An aspartate at the end of a β-strand sits between helices and loops at this site on the archaeal large ribosomal subunit protein uL18. Its partner here is a four-helix minibinder of 80 residues. Nothing was measured at the bench: every structure and every effect on binding is a computational prediction.

Target sequence: MSHTPTYKMKFKRRRELSTDYKKRLALLKSGKARLVVRKSNNSATVEAVIYRKEGDIVKASFASPSLRKIGWKGHGGNLPSAYLAGYACAKKALKQGVKEAVLDMGLISPVHGSIPFAALKGAIDAGLTVPADSTVFPAQDRCMGKHISEETVKNFEEVKSAIDKAFG

Starting binder: PSIEEMAEEVYERILEELEEVFGLDLENPEDFEEAKRLLRSNAVLTDVVLGYAKEKGLSLDEMMRVYMAARRKVRALIAQ

Here is the predicted structure of the unmutated complex.
């Protein structure tokens, strides 16, 4: 009884940090996929890449400009477009047998610091397992573009549905 | 601490991770080449920075600046 609070707090803190840390690193060590996010001024590109000694293999790739071909009318470099690119990439990756990944933020300017986390949220929502602390995600309203307009939200939903049809 | 000081601490944690998790002896030339190969991906850097930022309570802006500064140190290592 006398040591229960100390042991419980140490075990709880260690378990939380150790489990997430160990899981992410095990994925890296096993050669599981990386979810790579790249940002330019007007686009976000998401890739699922298998790390291999013989050379990396890109299992899926989706760039936000391609959203135009499936009805996206918004900016190619904003949070909704990054979310949708991540969502599409993850749907494609799942079809290629990639079920798990770890985030690779790539080279992203601090001004665009929310972009990789919007893309990550999209990928997770599409069904890809990526260990992540949910506190880094932008709010769902911002991912849908509600801060932009209701027309953007409607367009977002239409495009997300189109992604499900094309890659689901 | 400054962004640069935090980036140095992140870099040191990355080196420790290569030894502890990946089992690489960075004084061994073959292991050093493998470490450089693994670090071509930013996934290890991303993981360490996210954990560091949570531990230290960094804002998103601070975390991203630390990430970029630490990335420069990692790229310098790979270039050796």

The binder's third helix begins at that aspartate, target D104. Its first helix lies along target Y21, L25 and K29, its second reaches target Y51, and its fourth covers the target from M105 to F117. Each step alters the incumbent, the best binder so far. Substitutions are always in the binder, and the residues they touch are the target's.

The first step combines N42G, V44I and V74L. In helix 3, N42 hydrogen-bonds to target D104 through both backbone and side chain, and V44 grazes L28; V74 in helix 4 has no steady partner. Affinity probably stays level, and the incumbent remains. G42 keeps the backbone bond, I44 rests against L28, and L74 stays out of contact. Binder R71 gains bonds to the backbone of target G106 and L107, so gains may offset the lost asparagine.

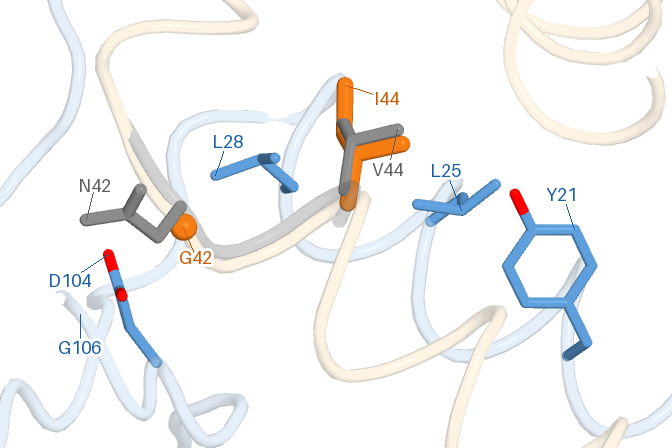
N42G and V44I near target L28, D104 and G106, with old side chains gray, new ones orange and target residues blue. Each close-up shows one of several predicted models, with close polar atoms joined by dashes; the description keeps to bonds found in a majority of the models.

Next come R37F in helix 2 and R65W in helix 4. R37 hydrogen-bonds to target Y51 and lies against K53, while R65 touches P110. The pair is predicted to enhance affinity and becomes the incumbent. F37 spreads across Y51, R52 and K53, binder E34 gains a salt bridge to K53, and W65 sits on P110. Aromatic rings stack well on proline, and shedding two positive charges may suit this basic target, but the step cannot apportion the credit.

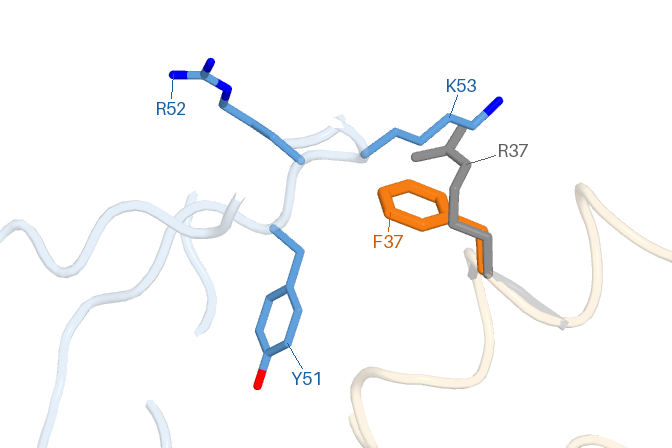
R37F beside target Y51, R52 and K53, with the old binder laid onto the new pose.

F32L and L60H follow. F32 in helix 2 makes no steady target contact, and L60 in helix 4 lies on G113 and F117. The computed verdict is much worse binding, so both are dropped. No reliable pose emerges. Histidine may be too polar for the F117 patch, or F32 may be needed for the binder's own fold.

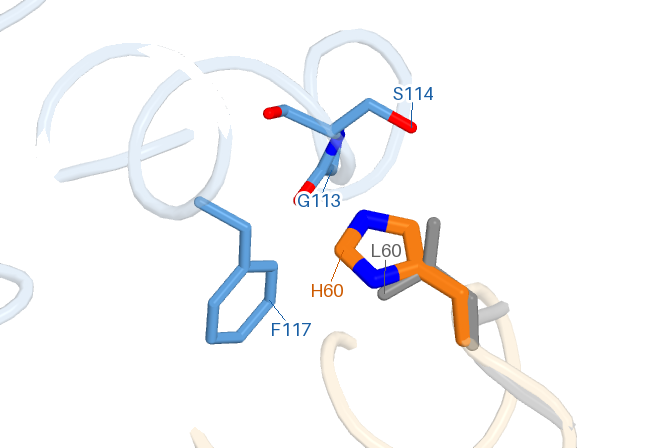
L60H laid onto the earlier pose, near target G113, S114 and F117.

The next step pairs V21L with Y67R. V21 in helix 1 touches target L25 and K29, while Y67 in helix 4 covers M105 and bonds to the G106 backbone. This variant is expected to bind far worse and is set aside. It docks differently, with L21 against target R68 and K69 and binder R67 without a steady partner. Losing the ring over M105 could have released the original pose, though the bulkier leucine may contribute.

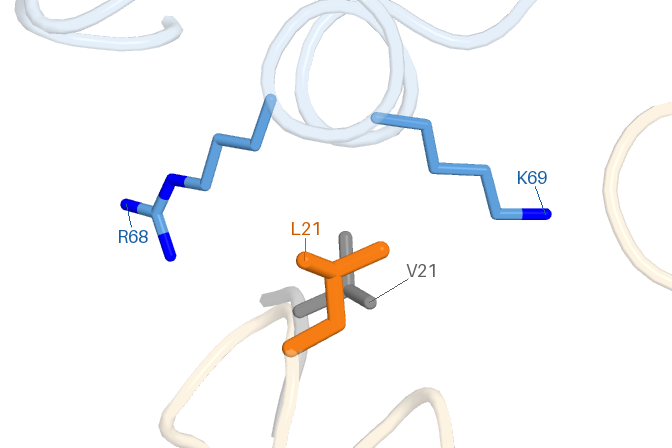
V21L beside target R68 and K69, with the old binder laid onto the new pose.

E27R and E34F replace two glutamates, one in a loop and one in helix 2, that form salt bridges with target K8 and K53 respectively. Introduce them and the model gives a decline in binding, leaving the incumbent in place. Neither new side chain finds a steady contact. Giving up acids that face lysines is the likely cost.

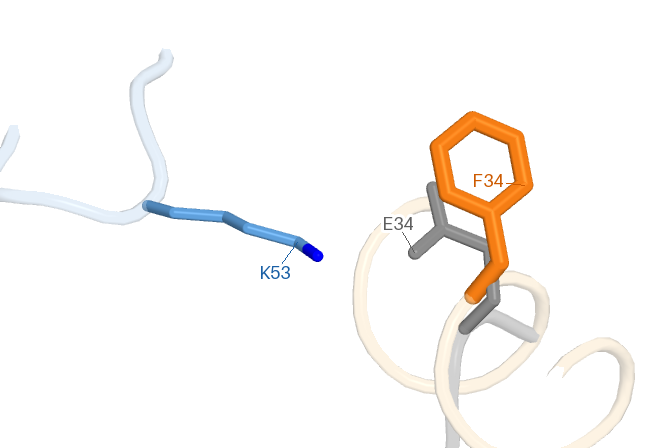
E34F near target K53.

F32W and F37Y both alter helix 2, where F32 has no steady target contact and F37 lies over Y51, R52 and K53. Affinity probably sinks far below the incumbent's, and neither is kept. Y37 holds those contacts and adds a bond to the R52 backbone, W32 still has no partner, and the pose shifts. The local contacts do not explain the loss. Both variants at position 32 fare badly, which hints at a role in the fold, though neither tests it alone.

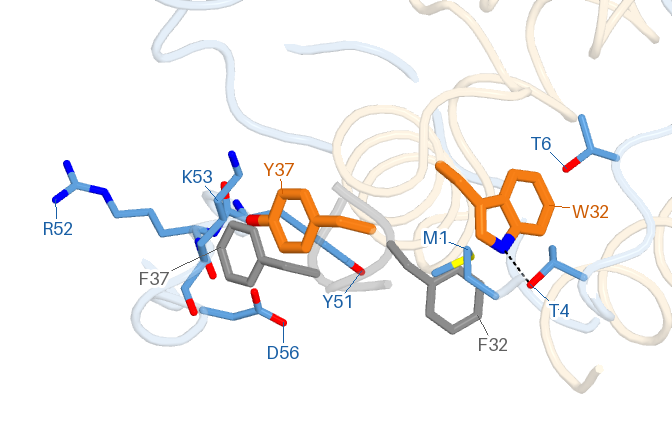
F37Y and F32W, with target residues including Y51, R52, K53 and D56.

W65R, on its own, restores the starting residue where tryptophan lies on target P110. The prediction marks it as strongly affinity-reducing, so W65 stays. No dependable pose is found. This isolates the tryptophan's value in this background, and suggests that a broad, rigid ring holds the proline better than a flexible, charged chain.

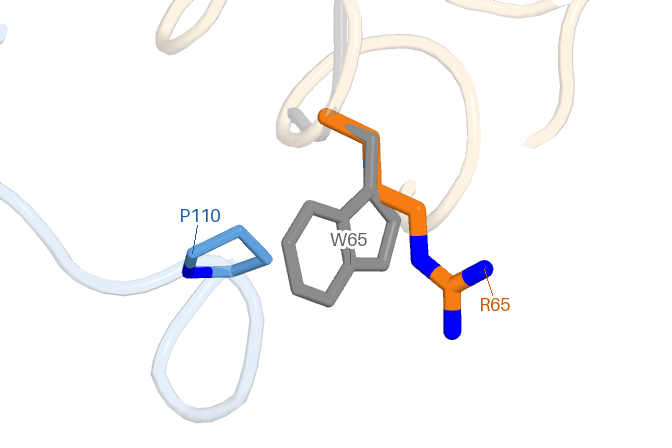
W65R laid onto the earlier pose, beside target P110.

D47Q is another single substitution. D47 in helix 3 forms a salt bridge with target R24 and touches L28. The modelled verdict is improved binding, and Q47 is carried forward. Glutamine hydrogen-bonds to R24, lies against L25 and V102, and reaches the L103 backbone. A longer, neutral side chain seems to suit this partly nonpolar recess, where burying a carboxylate would be costly.

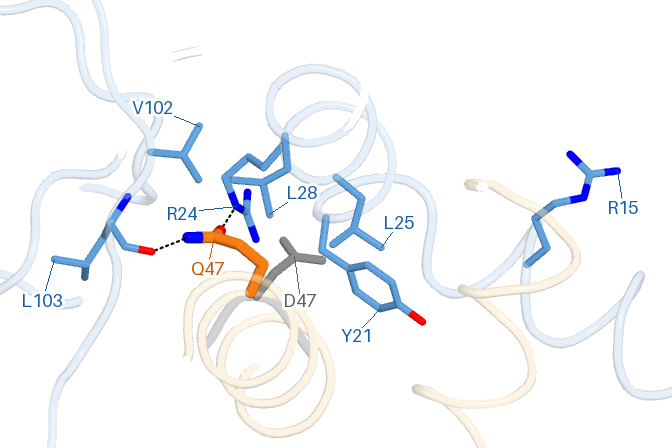
D47Q among target R24, L25, L28, V102 and L103.

R13I and E16M lie in helix 1, where R13 only brushes target S18 and Y21 and E16 has no steady contact. The variant is predicted to bind about as well, and the incumbent stands. I13 grazes Y21, and M16 settles against F11 and R15. That extra nonpolar contact may be too peripheral to matter.

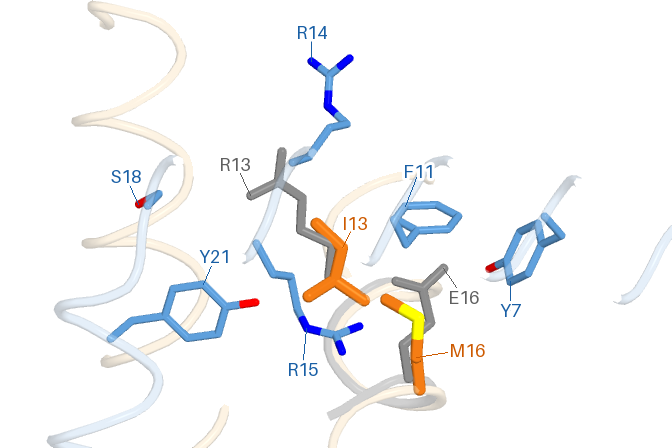
E16M and R13I near target F11, R15, S18 and Y21.

Then come E12R, F37R and G51S. E12 in helix 1 has no steady partner, F37 covers target Y51 to K53, and G51 in helix 3 skims Y21. Together they bring no appreciable shift in computed binding and are not adopted. R12 remains free, S51 meets Y21, and R37 regains its bond to Y51, while binder E34 loses its bridge to K53. Position 37 appears to accept either arginine or phenylalanine.

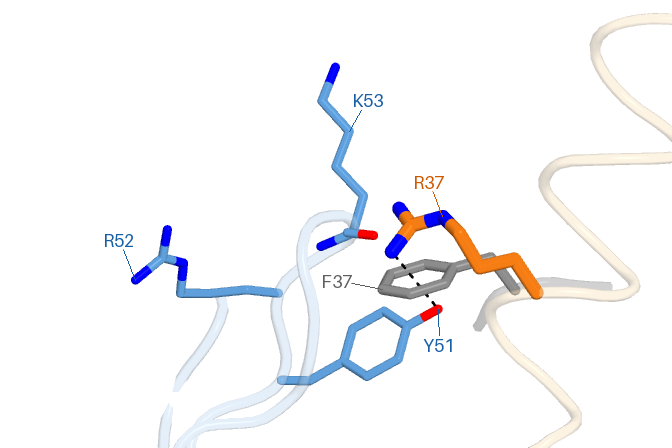
F37R beside target Y51, R52 and K53.

E19D and Q47N each shorten a side chain by one carbon. E19 in helix 1 has no steady contact, whereas Q47 engages target R24, L25, V102 and L103. Affinity probably falls well below the incumbent's, and both are discarded. D19 just brushes Y7 and K8. N47 keeps the bonds to R24 and the L103 backbone but no longer touches L25 or V102. Glutamine's reach therefore seems to matter beyond its amide, although aspartate at 19 could also weaken the helix.

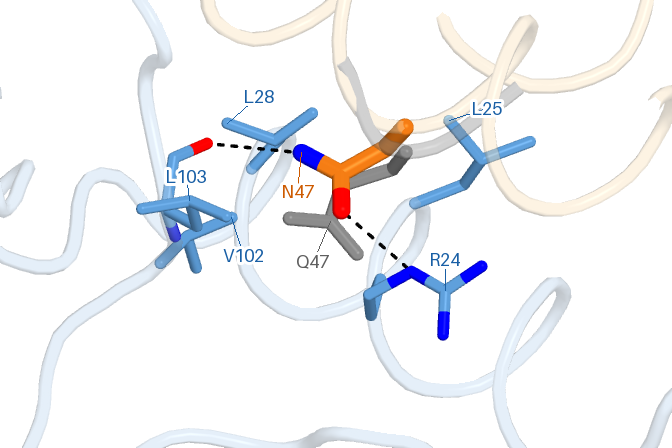
Q47N among target R24, L25, V102 and L103.

The next step makes E34A, A43V and L50N. E34 pairs with target K53; in helix 3, A43 nestles among L28, R34 and D104, and L50 lies on F117. The set is predicted to reduce affinity sharply and is dropped. The model cannot place this binder with confidence. A lost salt bridge, crowding at 43 and a polar group against F117 are all plausible causes.

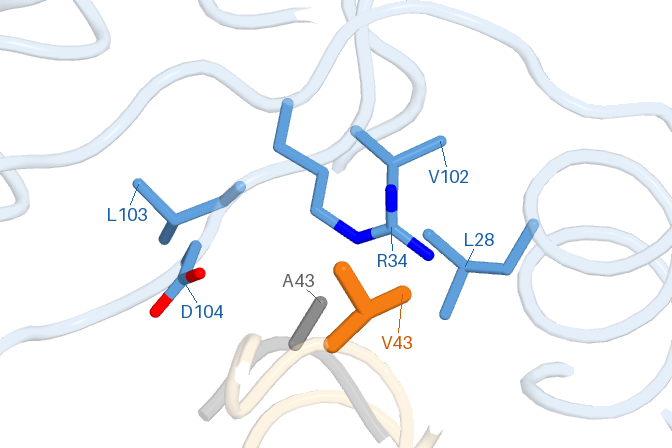
A43V laid onto the earlier pose, among target L28, R34 and D104.

A43Y comes with M64L. A43 occupies that same niche, and M64 in helix 4 spans target M105, I108, P110 and G113. Binding is much worse by the computed verdict, so the incumbent holds. Y43 keeps alanine's partners and adds L25, while L64 loses M105 and I108. Leucine may lack methionine's reach, and tyrosine may wedge the surfaces apart, since binder F22, F37 and S41 also lose contacts.

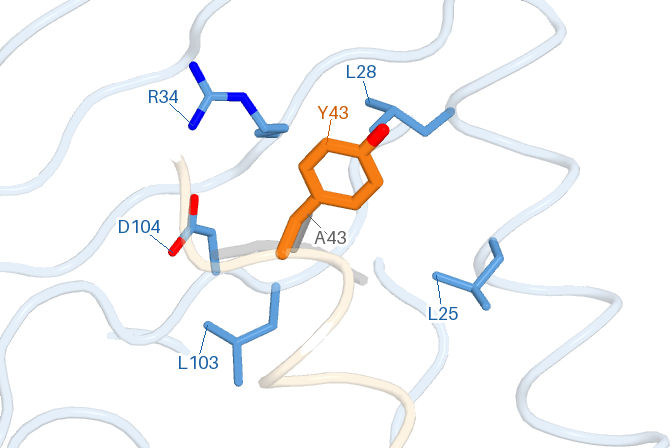
A43Y among target L25, L28, R34 and D104.

F37R, N42G and V44I are now tried together. F37 covers target Y51 to K53, N42 bonds to D104 and the M105 backbone, and V44 touches L25. The variant is expected to bind better and becomes the incumbent. R37 bonds to Y51 through its backbone, G42 keeps the D104 bond, and I44 stays on L25. Binder A43 gains a backbone bond to D104, T46 packs against it, and R71 reaches the G106 backbone. All three substitutions appeared in level steps earlier, so context seems to count; perhaps glycine lets helix 3 seat more closely once Q47 is present.

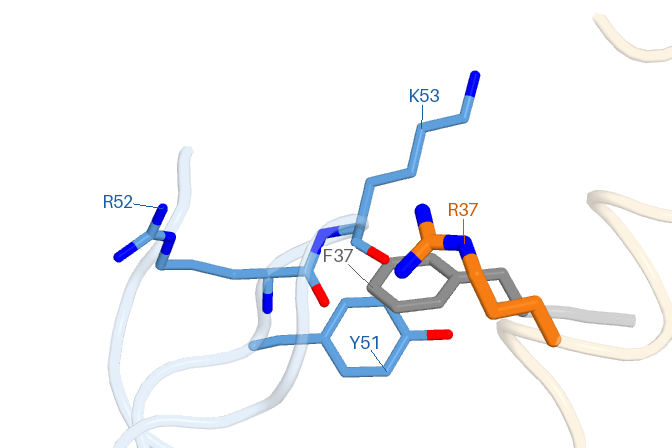
F37R near target Y51, R52 and K53.

E17D and V48Y follow. E17 in helix 1 lies along target Y21, K22 and L25 and forms a salt bridge with K22, while V48 in helix 3 touches Y21. Introduce both and predicted binding declines, so neither is retained. D17 keeps only K22, Y48 takes up Y21 and L25, and binder Q47 loses L25 and V102. The large ring may disturb the glutamine's seat, while the shorter acid covers less surface.

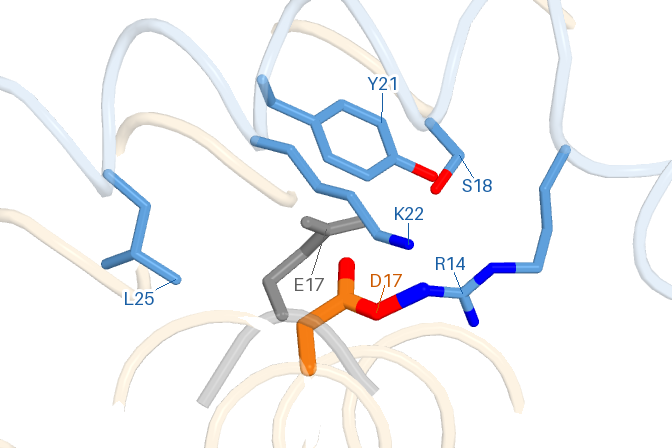
E17D near target Y21, K22 and L25.

R13I returns with F22V, both in helix 1. R13 now hydrogen-bonds to target Y21 and lies against the like-charged R15, and F22 covers L25 and K29. Affinity probably drops below the incumbent's, and the pair is rejected. I13 rests on Y21, V22 scarcely reaches K29, and binder Q47 loses its R24 bond and its contacts with L25 and V102. R13I was part of a level step before, so suspicion falls on the missing phenylalanine, though R13 has since gained contacts of its own.

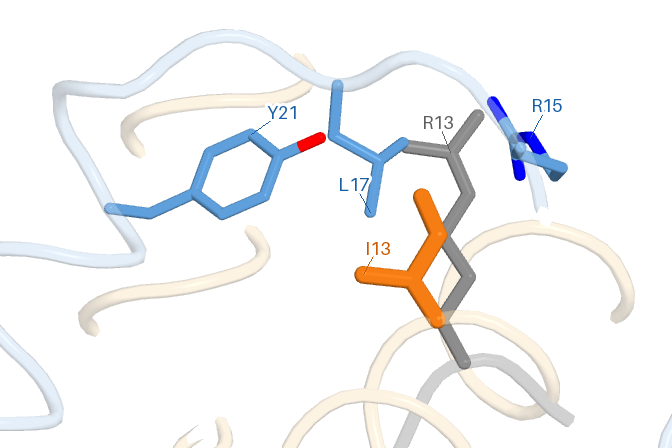
R13I near target R15, L17 and Y21.

The best design overall is the incumbent from the F37R, N42G and V44I step. It differs from the start by N42G, V44I, D47Q and R65W, position 37 having returned to arginine. It is predicted to bind far better than the start, with a confidently modelled interface.

Final binder: PSIEEMAEEVYERILEELEEVFGLDLENPEDFEEAKRLLRSGAILTQVVLGYAKEKGLSLDEMMWVYMAARRKVRALIAQ

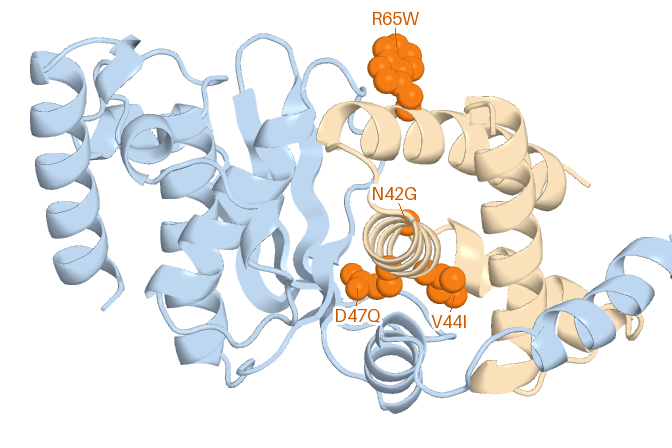
The whole final complex, with the target pale blue, the binder pale orange and side chains that differ from the start as orange spheres.

For this target, the predictions most clearly favor two binder residues: tryptophan at 65 on target P110, and glutamine at 47, long enough to touch target L25 and V102 while bonding to R24 and the L103 backbone. With less direct support, they favor small residues at binder 42 and 43, whose backbone meets target D104, and nonpolar ones at 22 and 44 against target L25. Binder L50, L60 and M63 cover target F117, while M64 and Y67 cover M105. Acids suit the rim where they face target lysines, and position 37 takes arginine or phenylalanine.

The predictions argue against arginine at binder 65 and shorter side chains at 47. On the evidence of combined substitutions only, they also disfavor bulk at 43 or 48, polar residues facing target F117, and replacing binder F22, F32, M64 or Y67.